Nanobody substitutions against a chemoreceptor zinc-binding protein

Target, a chemoreceptor zinc-binding protein from Pseudomonadota: MSAFFFQRINDHIQYLNRLQRALDKAEDFTCSTCHECKLGIWFDQEGKDEVTACGMDPQALAEPHTAFHDACFRALECRHAGDAAGERAAITEMYKHSNTLINLLMELDKAGQAKK

Starting nanobody, numbered sequentially rather than by an antibody scheme: QVQLVESGGGLVQAGGSLRLSCAVSGRNISTVSSGWFRQAPGKEREFVATIKSSDGSTLYADSVKGRFTISRDTAKNMVFLQMNSLKIEDTALYYCAVLVREFDEELGFYVYKLYWGQGTQVTVSS

Co-folded model of the target and the binder:
């Protein structure tokens, strides 16, 4: 079953949007591990093979994805500790890792089309 | 400001056809990737079809391959979904989407944003 990487991008952005909404409302947020989000479930089940088929090392995608979720946990730790500057820095890192992840998914989308 | 307006939904008998339209404003669709998603009651929003900005190539979910066709009219800045051989399981709210990069002033760098329309209801009856 072929993955469509635009769906993977949507899965990630929807996660990020839910997190941002919780932050805007000054509500607590819950971080998942990189294996529990929709993108992570796809990656663990099908995505490693699909990424490899497009000519990319799956670890190149896994690294920014893991870093995104690690930054989410750091933001939560900072919030619970009352460290507003640390929380903001961690959230900024989340968006930077998100951009890296999406750029890679866009590259995979182009590569997948060229081979098919 | 990016806005998307879907139209063309309605009630149709199984085996019938519908054509969905998406009018995009605020961005030239030739410079962004466009797609259609759908959400059935009690289910999560799922991918249907995309057309890529770079070369106009298309991709489809397995469940709609051979029945649905995505297209665009770049002069009118519109995206379309032709749906043939409709099945009861195609019943859903259909959304048009575009993926763009925008500068975020709070963060100080460009981020990806996914814009959606309000959706148009497609109901397939037996």
């Amino acid at each position: 079953m072929s993955a469509f990487f635009f769906q993977r991008i949507n899965d990630h952005i929807q996660y990020l949007n839910r997190l941002q909404r919780a932050l805007d409302k000054a509500e607590d947020f819950t971080c998942s591990t990189c294996h529990e989000c929709k993108l992570g479930i796809w990656f663990d089940q099908e995505g490693k093979d699909e990424v490899t088929a497009c000519g990319m090392d799956p670890q190149a995608l896994a690294e920014p994805h893991t870093a995104f979720h690690d930054a989410c946990f750091r933001a939560l730790e900072c919030r619970h500790a009352g460290d507003a500057a640390g929380e903001r820095a961690a959230i900024t890192e989340m968006y930077k890792h998100s951009n890296t992840l999406i750029n890679l998914l866009m590259e995979l989308d182009k590569a997948g089309q060229a081979k098919k | 400001q990016v806005q998307l307006v879907e139209s063309g939904g309605g009630l149709v008998q199984a085996g019938g056809s519908l054509r969905l339209s998406c009018a995009v404003s605020g961005r030239n669709i030739s410079t962004v990737s466009s797609g259609w998603f759908r959400q059935a009651p009690g289910k999560e929003r799922e991918f249907v079809a995309t057309i890529k900005s770079s070369d106009g190539s298309t991709l489809y979910a397995d469940s709609v391959k051979g029945r649905f066709t995505i297209s665009r009219d770049t002069a009118k800045n519109m995206v379309f979904l032709q749906m043939n051989s409709l099945k009861i399981e195609d019943t859903a709210l259909y959304y048009c989407a575009v993926l763009v990069r925008e500068f975020d002033e709070e963060l100080g760098f460009y981020v990806y944003k996914l814009y959606w329309g309000q959706g148009t209801q497609v109901t397939v009856s037996s």

All structures and outcomes here came from a structure prediction model, and real binding may differ.

1. The first mutant had serine in place of Thr50 (CDR2), which grazed target Phe6, and phenylalanine in place of Leu99 (CDR3), which lay against target Phe6 and Ile9. Predicted binding was unchanged, and the starting design remained the running best. Ser50 still grazed Phe6, Phe99 traded Phe6 for Ile13 and Met106 while keeping Ile9, and binder Leu59 lost target Gln113. This hydrophobic patch apparently had room for a ring but no preference for one.

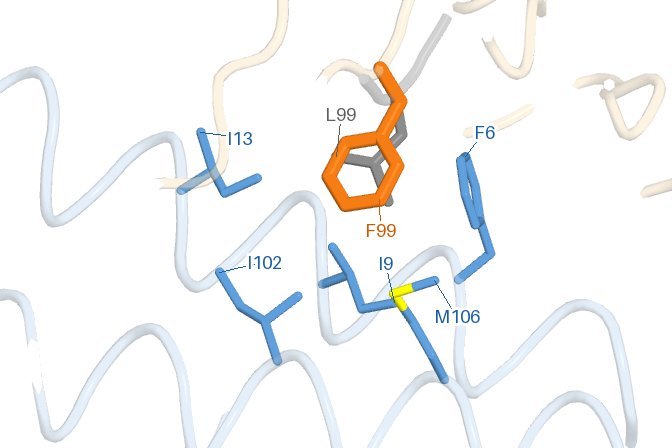
Phenylalanine in place of binder Leu99 near target Phe6, Ile9, Ile13 and Met106, with the old side chain gray, the new one orange and target residues blue. Each close-up shows one of several predicted models, with close polar atoms joined by dashes; the text counts only contacts that most of the models share.

2. Arginine in place of Lys52 (CDR2) came with valine in place of Leu114 (CDR3). The lysine skimmed target Asp109, Lys110 and Gln113, and the leucine rested on target Phe6, Asn10 and Ile13. The modelled interaction got weaker, and neither was kept. Arg52 formed a salt bridge with Asp109 and a hydrogen bond to Gln113, but Val114 reached only Ile13. Lost packing from the shorter valine may have outweighed the polar gains.

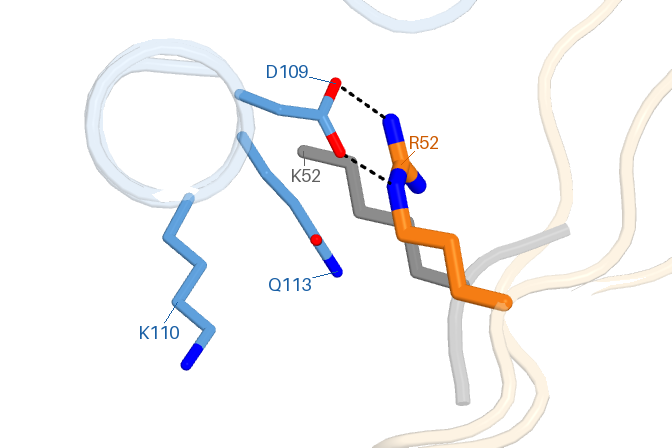
Arginine in place of binder Lys52, with target Asp109, Lys110 and Gln113.

3. This mutant carried phenylalanine in place of Leu107, a CDR3 residue that sat against target Thr92 and Tyr95. It was predicted to be severely damaging and was dropped. The model could not place the nanobody reliably, so the explanation is a guess: a rigid ring may not have fitted where the branched leucine did.

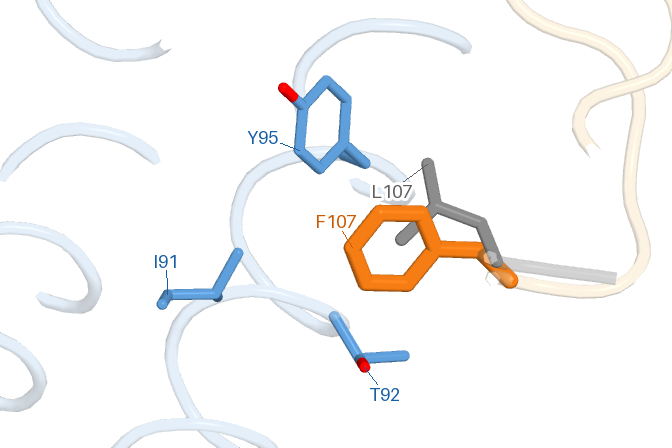
Phenylalanine in place of binder Leu107, with target Ile91, Thr92 and Tyr95.

4. Next came glutamine in place of Ser33, a CDR1 residue with no consistent target contact. Predicted binding improved, and this became the running best. Gln33 reached target Met106, and binder Thr50 settled against target Phe6. The longer, uncharged side chain probably spanned a gap that serine left open.

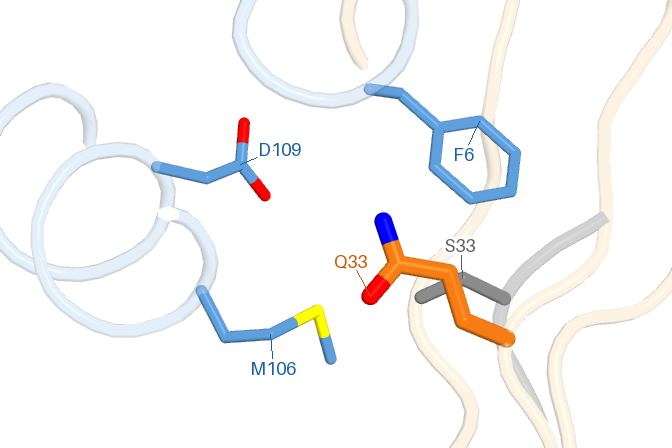
Glutamine in place of binder Ser33, with target Phe6, Met106 and Asp109.

5. Aspartate was tried in place of Leu99, which now touched target Phe6, Ile9 and Met106. The modelled interaction got much weaker, so leucine stayed. Asp99 only brushed Phe6, Asn10 and Ile13. Binder Phe47 lost its backbone hydrogen bond to target Gln7, and packing was lost between binder Phe37 and Gln7 and between binder Lys52 and target Asp109, though binder Leu59 and Trp116 picked up target Ser2 and Gln14. Stripping water from a charge in such nonpolar surroundings is costly, which likely unsettled the interface.

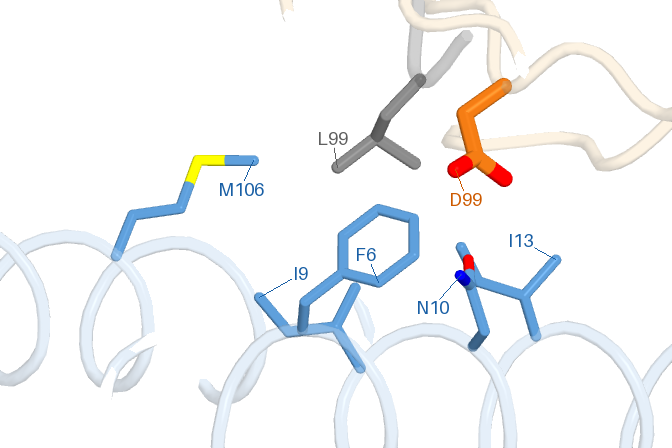
Aspartate in place of binder Leu99, with target Phe6, Ile9, Asn10, Ile13 and Met106.

6. This mutant combined isoleucine in place of Thr58 (CDR2), which grazed target Gln113, with histidine in place of Tyr112 (CDR3), which lay along target Asn99, Ile102 and Asn103 and hydrogen-bonded to Asn103. Predicted binding was reduced, and both were discarded. Ile58 remained marginal, while His112 kept the hydrogen bond but lost the packing against Asn103. The smaller ring may have covered the helix less well, though the isoleucine could also have contributed.

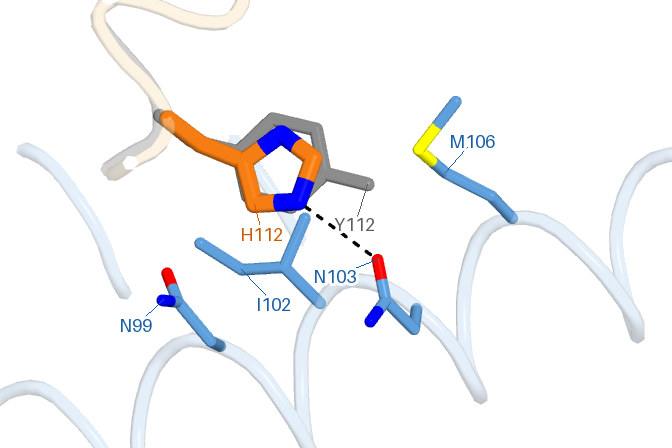
Histidine in place of binder Tyr112, with target Asn99, Ile102, Asn103 and Met106.

7. Isoleucine went in place of Leu114, whose target neighbours were Phe6, Asn10 and Ile13. The substitution was predicted to be tolerated, leaving the running best as it was. Ile114 held Asn10 and Ile13 but let go of Phe6. Since the valine in mutant 2 also lost Asn10, side-chain size may have mattered more here than branching.

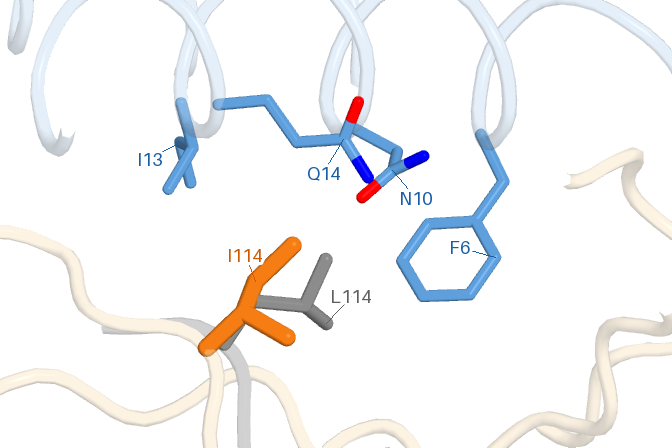
Isoleucine in place of binder Leu114, with target Phe6, Asn10, Ile13 and Gln14.

8. Serine in place of Thr58, at the fringe near target Gln113, was paired with arginine in place of Phe109, a CDR3 residue nestled against target Thr92, Tyr95 and Lys96. Predicted binding fell sharply, and the pair was rejected. No dependable binding arrangement emerged. Arginine was the likelier cause, since it removed an aromatic ring and would have put a positive charge near Lys96, but it was not tested alone.

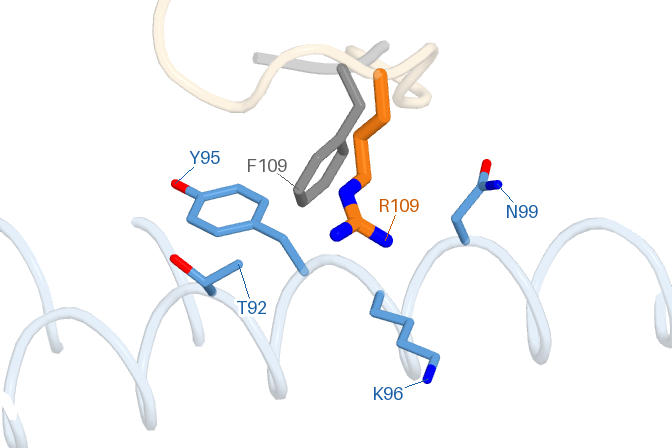
Arginine in place of binder Phe109, with target Thr92, Tyr95, Lys96 and Asn99.

9. Here threonine stood in place of Gly35, a CDR1 residue in faint contact with target Phe6. This was predicted to be damaging, and glycine was retained. Thr35 pressed against Phe6 and binder Leu59 gained target Phe4, but binder Phe37, Thr50 and Leu99 lost target Gln7, Phe6 and Ile9, respectively. Glycine probably left room for the Phe6 ring, and filling that room displaced the neighbours.

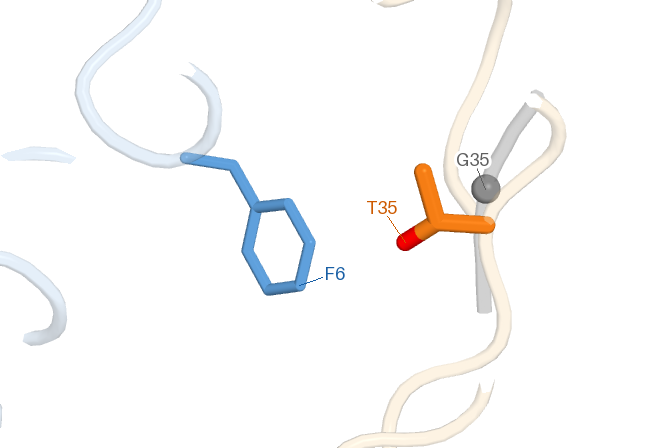
Threonine in place of binder Gly35, with target Phe6.

10. Isoleucine in place of Thr58, on the edge by target Gln113, returned alongside valine in place of Leu99, which contacted target Phe6, Ile9 and Met106. The modelled interaction weakened, so neither was carried forward. Ile58 made no lasting contact, Val99 kept only Phe6, and binder Leu114 slipped off Phe6. Valine was plausibly too short for the patch, although Ile58 had now appeared in two mutants with reduced predicted binding and could have shared the blame.

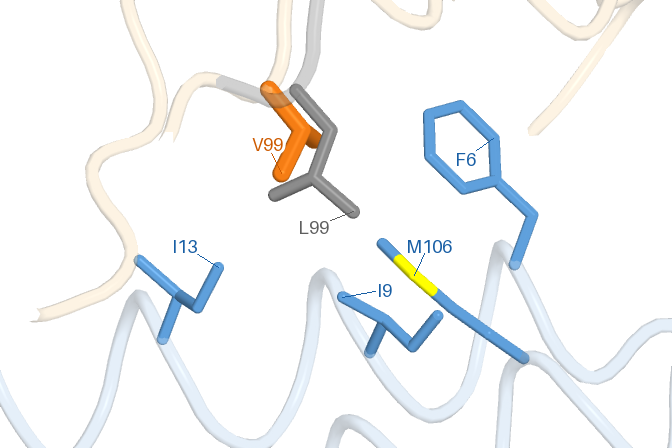
Valine in place of binder Leu99, with target Phe6, Ile9, Ile13 and Met106.

11. Adjacent CDR3 residues changed together, with tryptophan in place of Phe109 and leucine in place of Tyr110. The phenylalanine leaned on target Thr92, Tyr95 and Lys96, and the tyrosine made a backbone hydrogen bond to target Asn99. The pair was predicted to be highly damaging and was not kept. The model found no trustworthy placement for this mutant. Tryptophan may have been too bulky, or leucine may have altered the loop's shape.

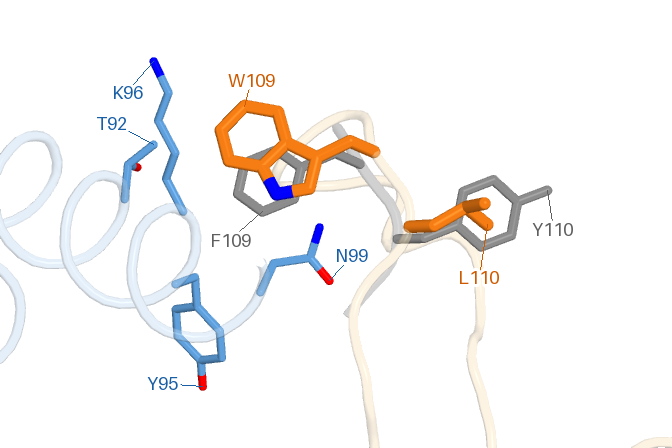
Tryptophan in place of binder Phe109 and leucine in place of binder Tyr110, with target Thr92, Tyr95, Lys96 and Asn99.

12. This mutant had glycine in place of Thr50, which now rested against target Phe6. Predicted binding was essentially unchanged, and threonine stayed. Gly50 had no regular target contact, so the threonine's packing seemed dispensable and was probably not the source of the gain in mutant 4.

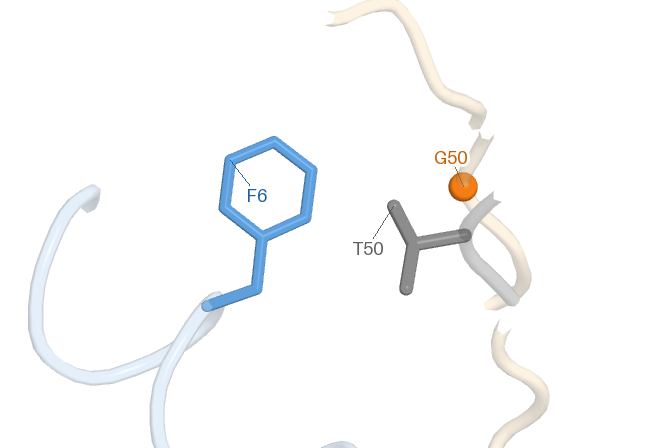
Glycine in place of binder Thr50, with target Phe6.

13. Arginine in place of Lys52 was tried again, this time with proline in place of Tyr110. The lysine by now formed a salt bridge with target Asp109, and the tyrosine's backbone bonded to target Asn99. The combination was predicted to be advantageous and became the running best. Arg52 kept the salt bridge and added packing against target Gln113, while Pro110 preserved the backbone hydrogen bond. Arginine's reach may have helped, as may a stiffer CDR3 from proline, but neither was isolated. The result also pointed toward Val114 as the problem in mutant 2.

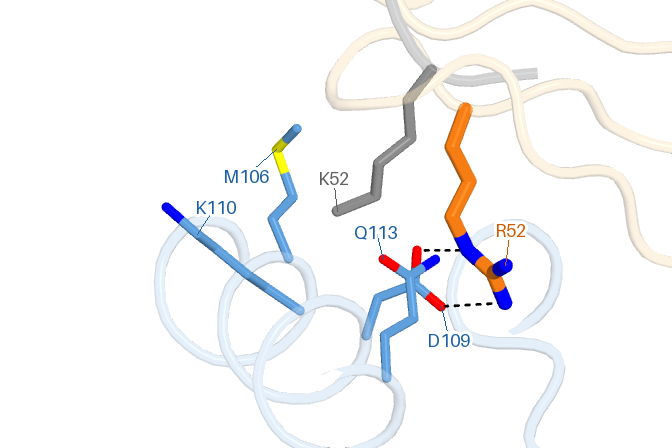
Arginine in place of binder Lys52, with target Met106, Asp109, Lys110 and Gln113.

14. Phenylalanine was put in place of Glu102, a CDR3 residue that did not consistently touch the target. The modelled interaction became far weaker, and glutamate was kept. Phe102 did not engage the target either, so the contacts offered no explanation. An effect on the loop's conformation was one possibility.

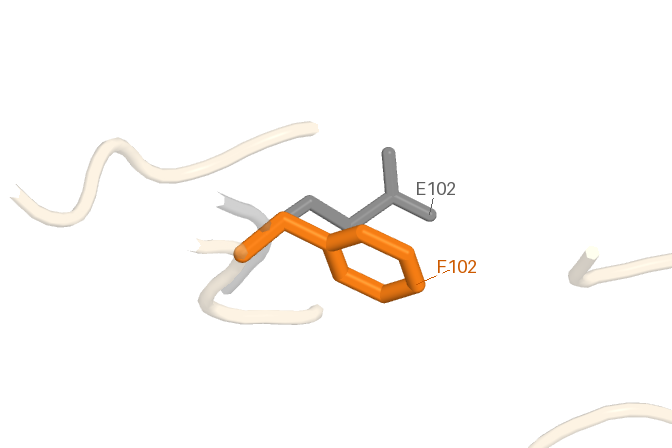
Phenylalanine in place of binder Glu102, with no target residue close enough to draw.

15. This mutant had lysine in place of Val32, a CDR1 residue lacking any stable target contact. It was predicted to be tolerated, and the running best stood. Lys32 also stayed clear of the target, which probably explained why its charge did no harm. Elsewhere, binder Arg52 and Ser57 gained target Lys110 and Gln113, respectively, and binder Thr50 lost target Phe6.

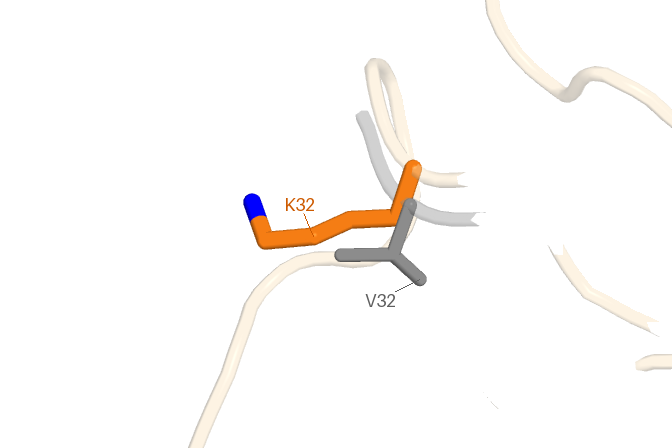
Lysine in place of binder Val32, with no target residue close enough to draw.

16. Glycine went in place of Asn28, which also lay in CDR1 without a persistent target contact. Predicted binding stayed about level, and the substitution was not adopted. Gly28 remained off the interface, while binder Val32 and Arg52 gained target Met106 and Lys110. Binder Phe37 and Phe47 lost target Asn10 and Phe6, and the salt bridge from binder Glu44 to target Lys38 disappeared. These shifts either balanced out or mattered little.

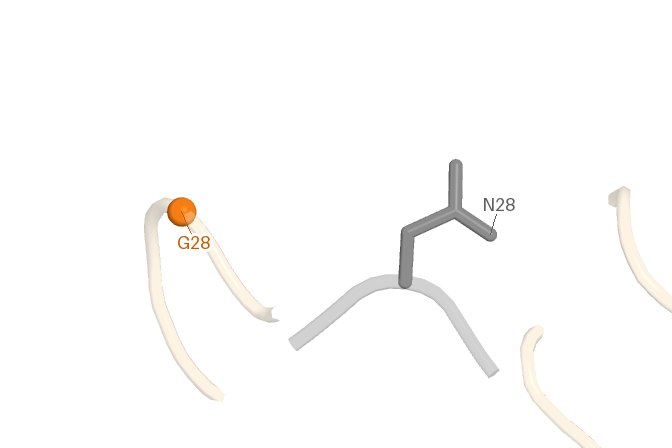
Glycine in place of binder Asn28, with the old binder laid onto the new pose and no target residue close enough to draw.

The best design overall was mutant 13, with glutamine in place of Ser33, arginine in place of Lys52 and proline in place of Tyr110: QVQLVESGGGLVQAGGSLRLSCAVSGRNISTVQSGWFRQAPGKEREFVATIRSSDGSTLYADSVKGRFTISRDTAKNMVFLQMNSLKIEDTALYYCAVLVREFDEELGFPVYKLYWGQGTQVTVSS

Its predicted binding was greatly improved over the start, although the model was only moderately confident of the interface.

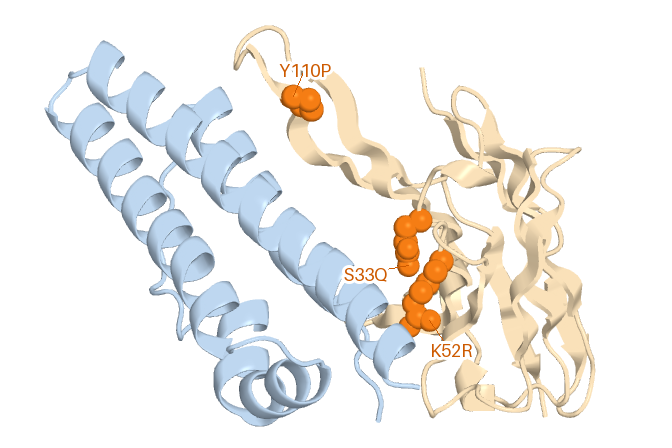
The whole final complex, with the target pale blue, the binder pale orange and side chains that differ from the start as orange spheres.

The predictions favored hydrophobic cover for the helical face bearing target Phe6, Ile9, Asn10, Ile13 and Met106. That meant a leucine-sized residue at binder 99 and 114, with phenylalanine tolerated at 99 and isoleucine at 114, and glycine at 35 to leave space. Framework Phe37, Phe47 and Trp116 completed this surface. Along the target helix from Thr92 to Asn103, the model preferred binder Leu107, Phe109 and Tyr112, with a backbone hydrogen bond from position 110, which proline could supply. It also favored a long, positive side chain at binder 52 facing target Asp109, and glutamine at 33, although that residue's contact with Met106 was not evident in the final complex. Binder positions 28, 32 and 50 accepted the changes tried. The predictions argued against aspartate at 99, added bulk at 35 or 107 and phenylalanine at 102. Less certainly, because these came in pairs, they also argued against valine at 99 or 114 and against replacing Thr58, Phe109 or Tyr112.